A nanobody against a Biomphalaria cystatin-like protein

A phenylalanine sits on a helix of cystatin-like protein isoform X1 from the snail Biomphalaria, its ring forming a greasy patch with a nearby proline and valine. Further along, the same helix turns polar and acidic. This surface is the target for a ranked series of nanobody variants. All the structures and outcomes here come from computation, and none was measured.

The target, possibly one domain of the full protein: MKSVLLLMLTVAHYTSASSAGSERQYETTLLDPYVVFAMTAINDYFCEKGDDSPRAALRLVKATCQLVAGNLYRFIIEVSGGQTIDECTVKVWSRPWLPKQEATKTTVLDCVPKI

The starting nanobody: QVQLVESGGGLVQAGGSLRLSCAASGLTFSILTMAWFRRAPGKEREFVAAILLIIEYTYYADSVKGRFTISRDHAKNTVSLQMNSLRPEDTAVYYCAASSQYFSFRGIRPKRFDYWGQGTRVTVSA

The two are predicted to dock like this:
């Protein structure tokens, strides 16, 4: 009984510290540091596909933020510089208490031509 | 229009240190990346170090990692290259460069940079 109660309290403290909030609009611009992280990741994404034509951000189509362990930003960015204008969806996970090299993790979900 | 001016070059003995500075002036609000390149006698220009100004994320050529540090001074609108543990093979003309483009860190090449300084000579004697 006592060991199970301690485990339940420990799990509750752990999960409470990691609880996600609601995803909400994130009012920002293309100069936002997390948009810069997203654009760096987008250019890596194309480079890994053999396309090293630099992409520029044309428009921030959507931006949201969700409170998790840290903040999870979701961006939809219109980019130019390739053969097409592409719409790229990127997640940026910020845990600012971690060392700088680990504090921001980016994931490009996709980039789709916008004909 | 952006102008770049390098300073801090000179003669130094192997194992020594130098600090290069690059001052940017003009319409600098669109500059996203600044970098140092170098050209040794008889060789092509090669990448040394770069910084993405907004997030201060840094990149280094393998040959200089752990010895060179690129940094930004917001108050003076300058970028600096601290060069420690210098070797004779670091002898080159060092160029400051700036770009309005986003890059992958695997694509930092001279043709991607819009603005260039005149260069500052670094000589490392044995």
């Amino acid at each position: 009984m006592k060991s199970v109660l301690l485990l339940m309290l420990t799990v509750a403290h752990y999960t409470s510290a990691s609880s996600a909030g609601s995803e909400r609009q994130y009012e920002t611009t293309l100069l936002d540091p997390y948009v810069v992280f997203a654009m760096t990741a987008i250019n890596d994404y194309f480079c890994e596909k053999g396309d090293d034509s630099p992409r520029a951000a044309l428009r921030l189509v959507k931006a949201t933020c969700q409170l998790v362990a840290g903040n999870l930003y979701r961006f939809i960015i219109e980019v130019s510089g390739g053969q097409t204008i592409d719409e790229c969806t990127v997640k940026v996970w910020s845990r600012p208490w971690l060392p700088k090299q680990e504090a921001t993790k980016t994931t490009v979900l996709d980039c789709v031509p916008k004909i | 229009q952006v102008q770049l001016v390098e300073s801090g070059g000179g003669l130094v003995q192997a194992g020594g240190s130098l600090r290069l500075s690059c001052a940017a002036s003009g319409l600098t609000f669109s500059i996203l990346t600044m970098a140092w390149f170098r050209r040794a006698p008889g060789k092509e220009r090669e990448f040394v170090a770069a910084i993405l100004l907004i997030i201060e994320y840094t990149y280094y050529a393998d040959s200089v990692k752990g010895r060179f540090t690129i940094s930004r001074d917001h108050a003076k609108n300058t970028v600096s290259l601290q060069m420690n543990s210098l070797r004779p093979e670091d002898t080159a003309v060092y160029y400051c460069a700036a770009s309005s483009q986003y890059f992958s860190f695997r694509g930092i090449r001279p043709k991607r940079f819009d603005y260039w300084g005149q260069g500052t000579r670094v000589t490392v004697s044995a």

Residues are numbered sequentially along each chain, without an antibody numbering scheme. In the starting model, I54 and I55 of the binder's CDR2 loop cover the greasy patch of P33, V36 and F37. Its CDR3 loop follows the target helix past M39, N43 and D44 to a loop bearing D52 and P54. Each step alters the running best and is compared with it.

What does I55F+R106W do, with one new aromatic side chain in each of those CDRs? It is predicted to be strongly deleterious. Binder I55 rests against target P33, V36 and F37, while R106 only grazes target C47. The variant cannot be placed reliably on the target. Excess bulk is a plausible cause, but neither change can be blamed alone.

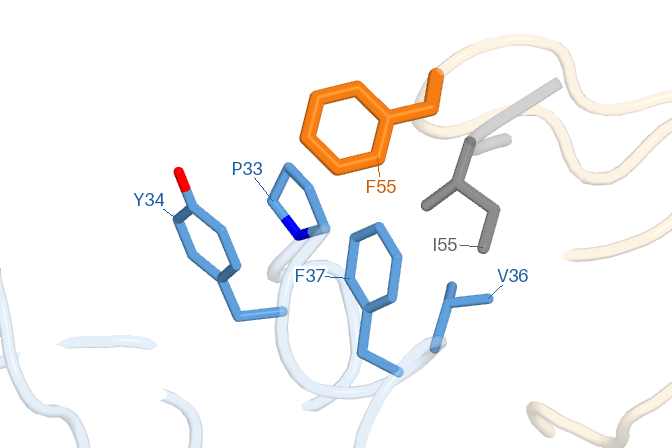
I55F, with the old side chain in gray, the new one in orange and target P33, Y34, V36 and F37 in blue. Here and below, any dashes link polar atoms that lie close in one sampled model; some don't hold up in repeat predictions, and the text doesn't count them.

How about I55W+Y102V? This pair is computed to be highly unfavorable, so the starting design stays. It enlarges the CDR2 residue on the greasy patch and shrinks the CDR3 residue lying against target V36 and M39. No dependable binding arrangement emerges, which leaves no new contacts to tell the two effects apart.

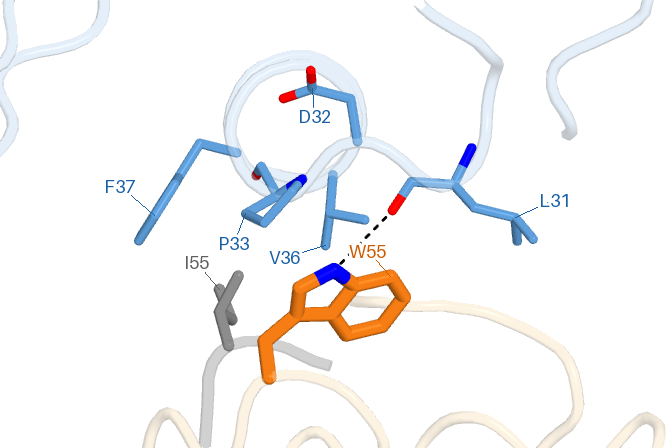
I55W beside target L31, D32, P33, V36 and F37.

What comes of F103G+G107S, both in CDR3? The pair is predicted to be beneficial and is carried forward. Binder F103 only brushes target T40 and N43, whereas G103 hydrogen bonds to N43 through its backbone. Binder G107 has no steady partner, but S107 touches target C47 and hydrogen bonds to D52. Nearby, binder Y102 gains hydrogen bonds to target L30 and N43 and a contact with A57. Removing the ring may let the loop settle against the helix, though the credit belongs to the pair.

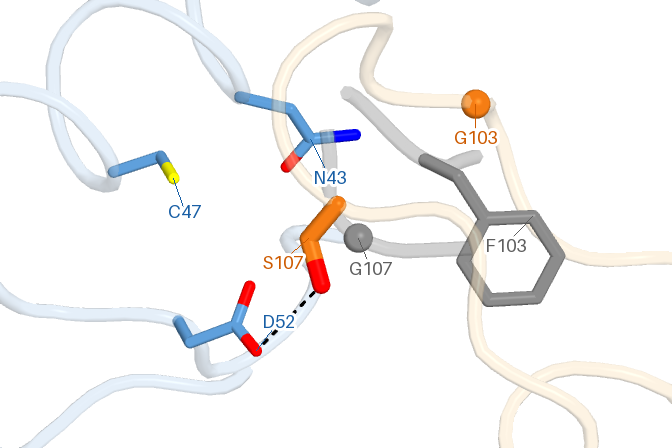
F103G+G107S with target N43, C47 and D52.

What happens with Q101F in the binder's CDR3? It is computed to be unfavorable. The glutamine leans on target P54, and the phenylalanine meets A56 instead. Binder I54 picks up target L31, but G103 and F105 lose their backbone hydrogen bonds to target N43 and D44, and F105 leaves T40. The ring appears to shift the loop away from the helix.

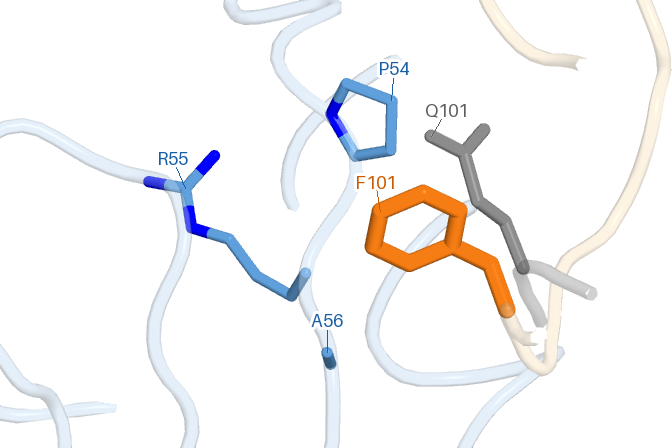
Binder Q101F near target P54, R55 and A56.

How does G103N fare? It is predicted to be strongly deleterious. The glycine's backbone hydrogen bond to target N43 gives way to faint contact with T40 and N43. Binder I54 and I55 also lose target V36, and binder Q101 loses P54. Since phenylalanine made little contact here too, this part of CDR3 may fit best with no side chain.

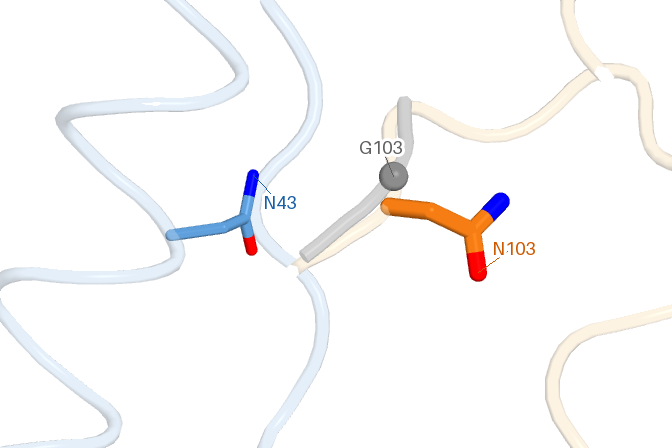
G103N next to target N43.

What if Y102E brings a negative charge into CDR3? The result is computed to be highly unfavorable. The tyrosine lies against target V36, M39 and A57, hydrogen bonds to the backbone of L30, and uses its own backbone to bond to N43. With glutamate, the nanobody's placement becomes uncertain. Burying a charge among largely nonpolar neighbors is probably costly.

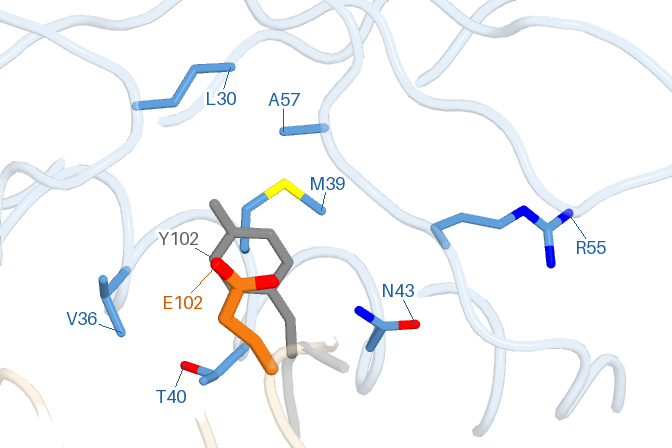
Y102E among target L30, V36, M39, N43 and A57.

Does E56D, a shorter acid in CDR2, make a difference? It is predicted to be neutral and is not kept. Both acids form a salt bridge with target K100, and aspartate adds a backbone hydrogen bond to it. The charge pairing seems to tolerate either length.

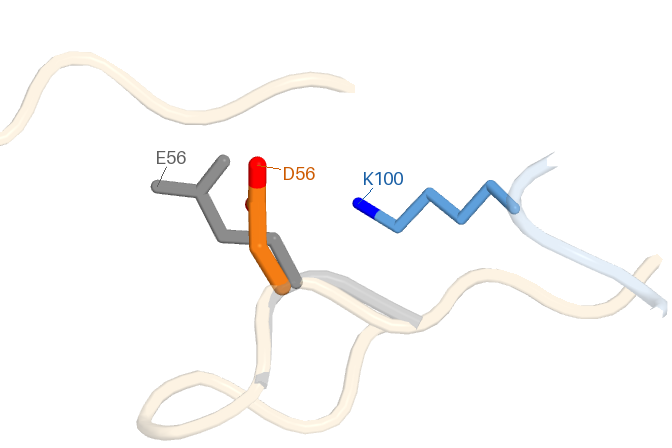
E56D with target K100.

What follows from S104L, in the middle of CDR3? This change is predicted to be strongly deleterious. The serine hydrogen bonds to target D44, and the leucine variant yields no trustworthy model of the complex. Leucine has no hydroxyl to offer the acid and may also crowd the helix.

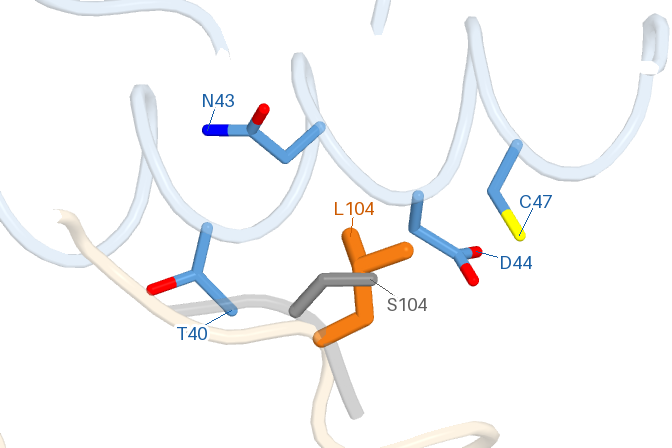
S104L facing target T40, N43, D44 and C47.

Where does Y102T rank? It is computed to be unfavorable. In place of the tyrosine's packing and hydrogen bonds, threonine only skims target V36, M39, T40 and N43. Binder L52 gains target V36, but binder Q101 loses P54 and G103 loses its bond to N43. A small polar side chain seems a poor match for this spot.

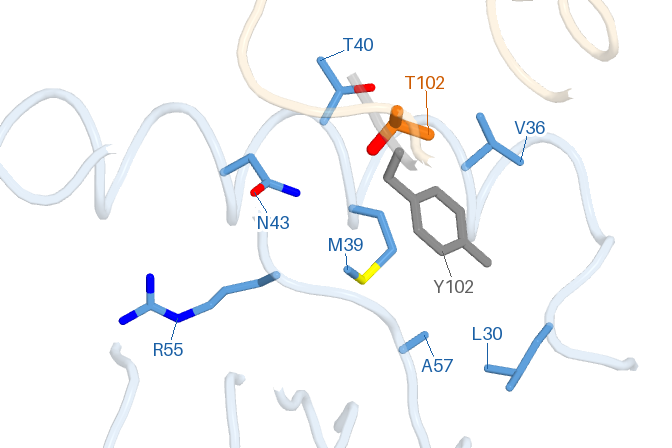
Y102T with target V36, M39, T40 and N43.

What is the effect of S107Y, further along CDR3? It is predicted to be neutral, so serine stays. Tyrosine gives up the hydrogen bond to target D52 but spreads across D44, C47 and E48, while binder F105 reaches target A41. The added packing may offset the lost bond.

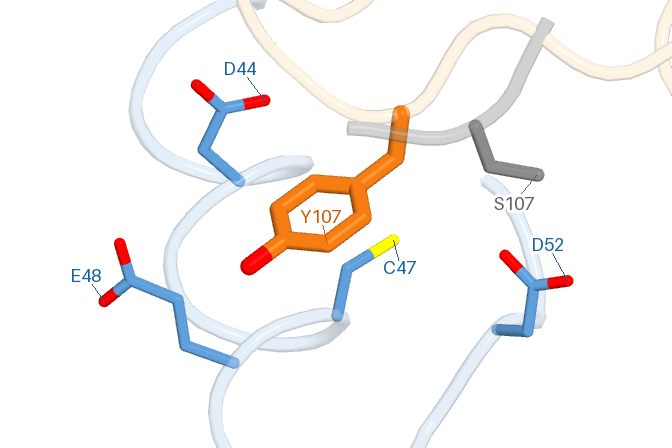
S107Y alongside target D44, C47, E48 and D52.

And R112N, which removes a positive charge late in CDR3? This is computed to be neutral and is not adopted. Arginine forms a salt bridge with target D52 and a hydrogen bond to its backbone, and it touches P54. Asparagine keeps only P54. Binder Y102 and G103 also lose their bonds to target N43, and Y102 leaves A57. The contacts do not explain why these losses cost so little.

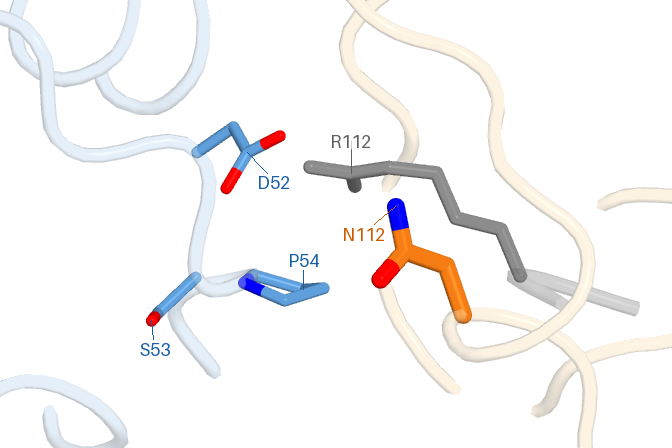
R112N by target D52, S53 and P54.

What does Y102V do on its own? It is predicted to be neutral, and tyrosine remains. Valine lacks the tyrosine's hydrogen bonds but sits against target M39 and T40. Binder G103 loses its bond to N43, while L52, I54 and S104 gain target V36, L31 and C47, respectively. Valine is about the size of threonine, so their different outcomes suggest that nonpolar packing matters more here than size. The result also casts suspicion on I55W in the earlier pair, although that pair was made in a different background.

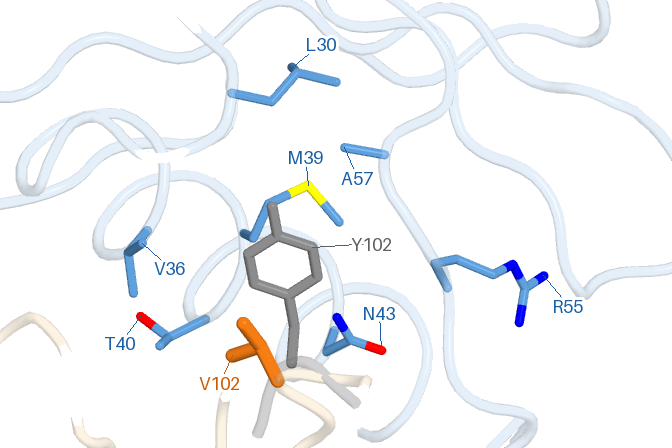
Y102V amid target L30, V36, M39, T40 and N43.

What about R106K, an exchange of positive side chains in CDR3? It is computed to be favorable and joins the running best. Arginine lies along target D44 and E48 and forms a salt bridge with E48. Lysine retains all of this, adding a backbone hydrogen bond to D44 and contact with C47. Its slimmer tip may let the loop sit closer to the acidic end of the helix.

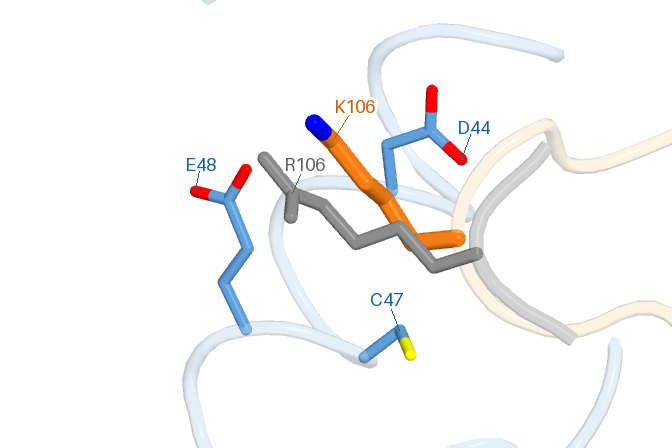
R106K against target D44, C47 and E48.

How does binder Q101F behave with K106 in place? Here it is predicted to be strongly deleterious. The ring keeps the glutamine's contact with target P54 and adds N43, while binder Y102 gains T40 and R112 gains a salt bridge with D52. However, binder L52 loses target T40, and the hydrogen bonds from I55 to target K100 and from Y102 to target L30 disappear. In both backgrounds, the ring seems to be accommodated at the expense of contacts elsewhere.

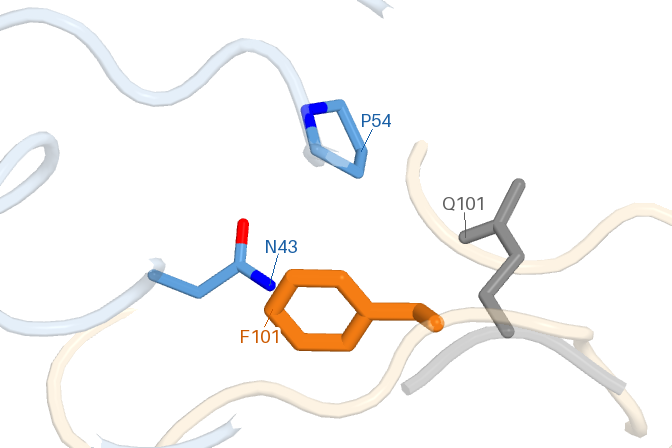
Binder Q101F with target N43 and P54.

What happens when R109G removes a CDR3 side chain? The change is computed to be neutral and is left behind. The arginine's salt bridge with target D52 goes, and glycine finds no lasting partner. Binder I55 and S107 lose hydrogen bonds to target K100 and D52, and K106 loses C47. In possible compensation, binder E56 pairs with target K100, and F105 gains F37 and A41.

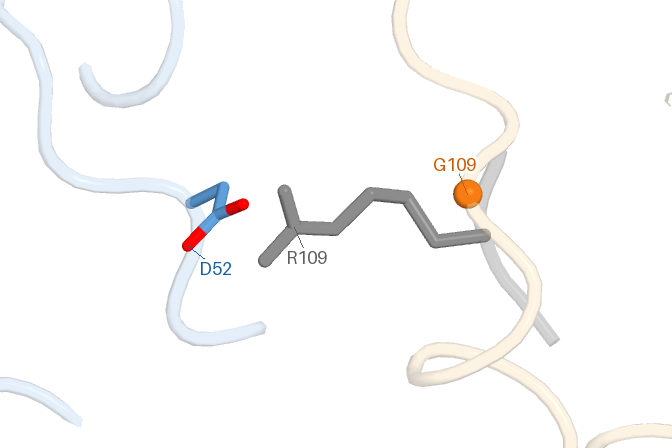
R109G near target D52.

What does I55V, one carbon smaller, do in CDR2? It is predicted to be strongly beneficial and is kept. Valine covers the same target P33, V36 and F37 as isoleucine. The backbone hydrogen bond to target K100 is lost, as is the contact between binder L52 and target T40. The smaller side chain may fit the patch more comfortably, but the contacts do not account for so large a gain.

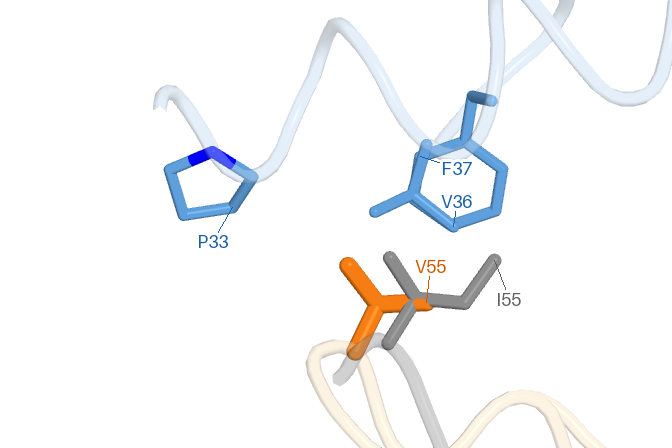
I55V on target P33, V36 and F37.

The best design overall carries I55V+F103G+R106K+G107S. It is computed to be far more favorable than the start, and its interface is predicted with confidence.

Its sequence: QVQLVESGGGLVQAGGSLRLSCAASGLTFSILTMAWFRRAPGKEREFVAAILLIVEYTYYADSVKGRFTISRDHAKNTVSLQMNSLRPEDTAVYYCAASSQYGSFKSIRPKRFDYWGQGTRVTVSA

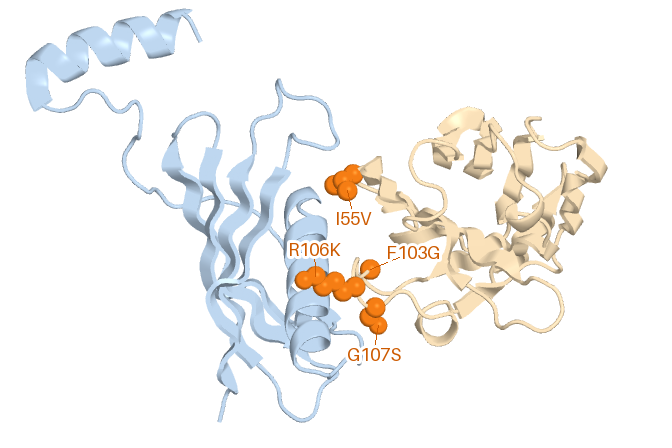
The final complex, with the target in pale blue, the binder in pale orange and side chains that differ from the start as orange spheres.

For this target, the predictions favor compact nonpolar side chains over P33, V36 and F37, supplied by binder L52, I54 and V55. Beside them, binder Y57 rests on target F37 and Q101, and T58 hydrogen bonds to that glutamine. Binder position 102 needs to pack against target M39, which tyrosine or valine can do. Along the polar stretch of the helix, the models prefer a small G103 and S104 at target N43 and D44, with F105 lying on T40 and D44 and a lysine at 106 pairing with E48. Binder S107, K111 and R112 engage target D52, though that edge looks forgiving, since single changes at 107, 109 and 112 are predicted to be neutral.

The predictions argue against glutamate or threonine at binder position 102, phenylalanine at 101, asparagine at 103 and leucine at 104. Large aromatics at 55 and 106 also look risky, although they appear only in paired changes.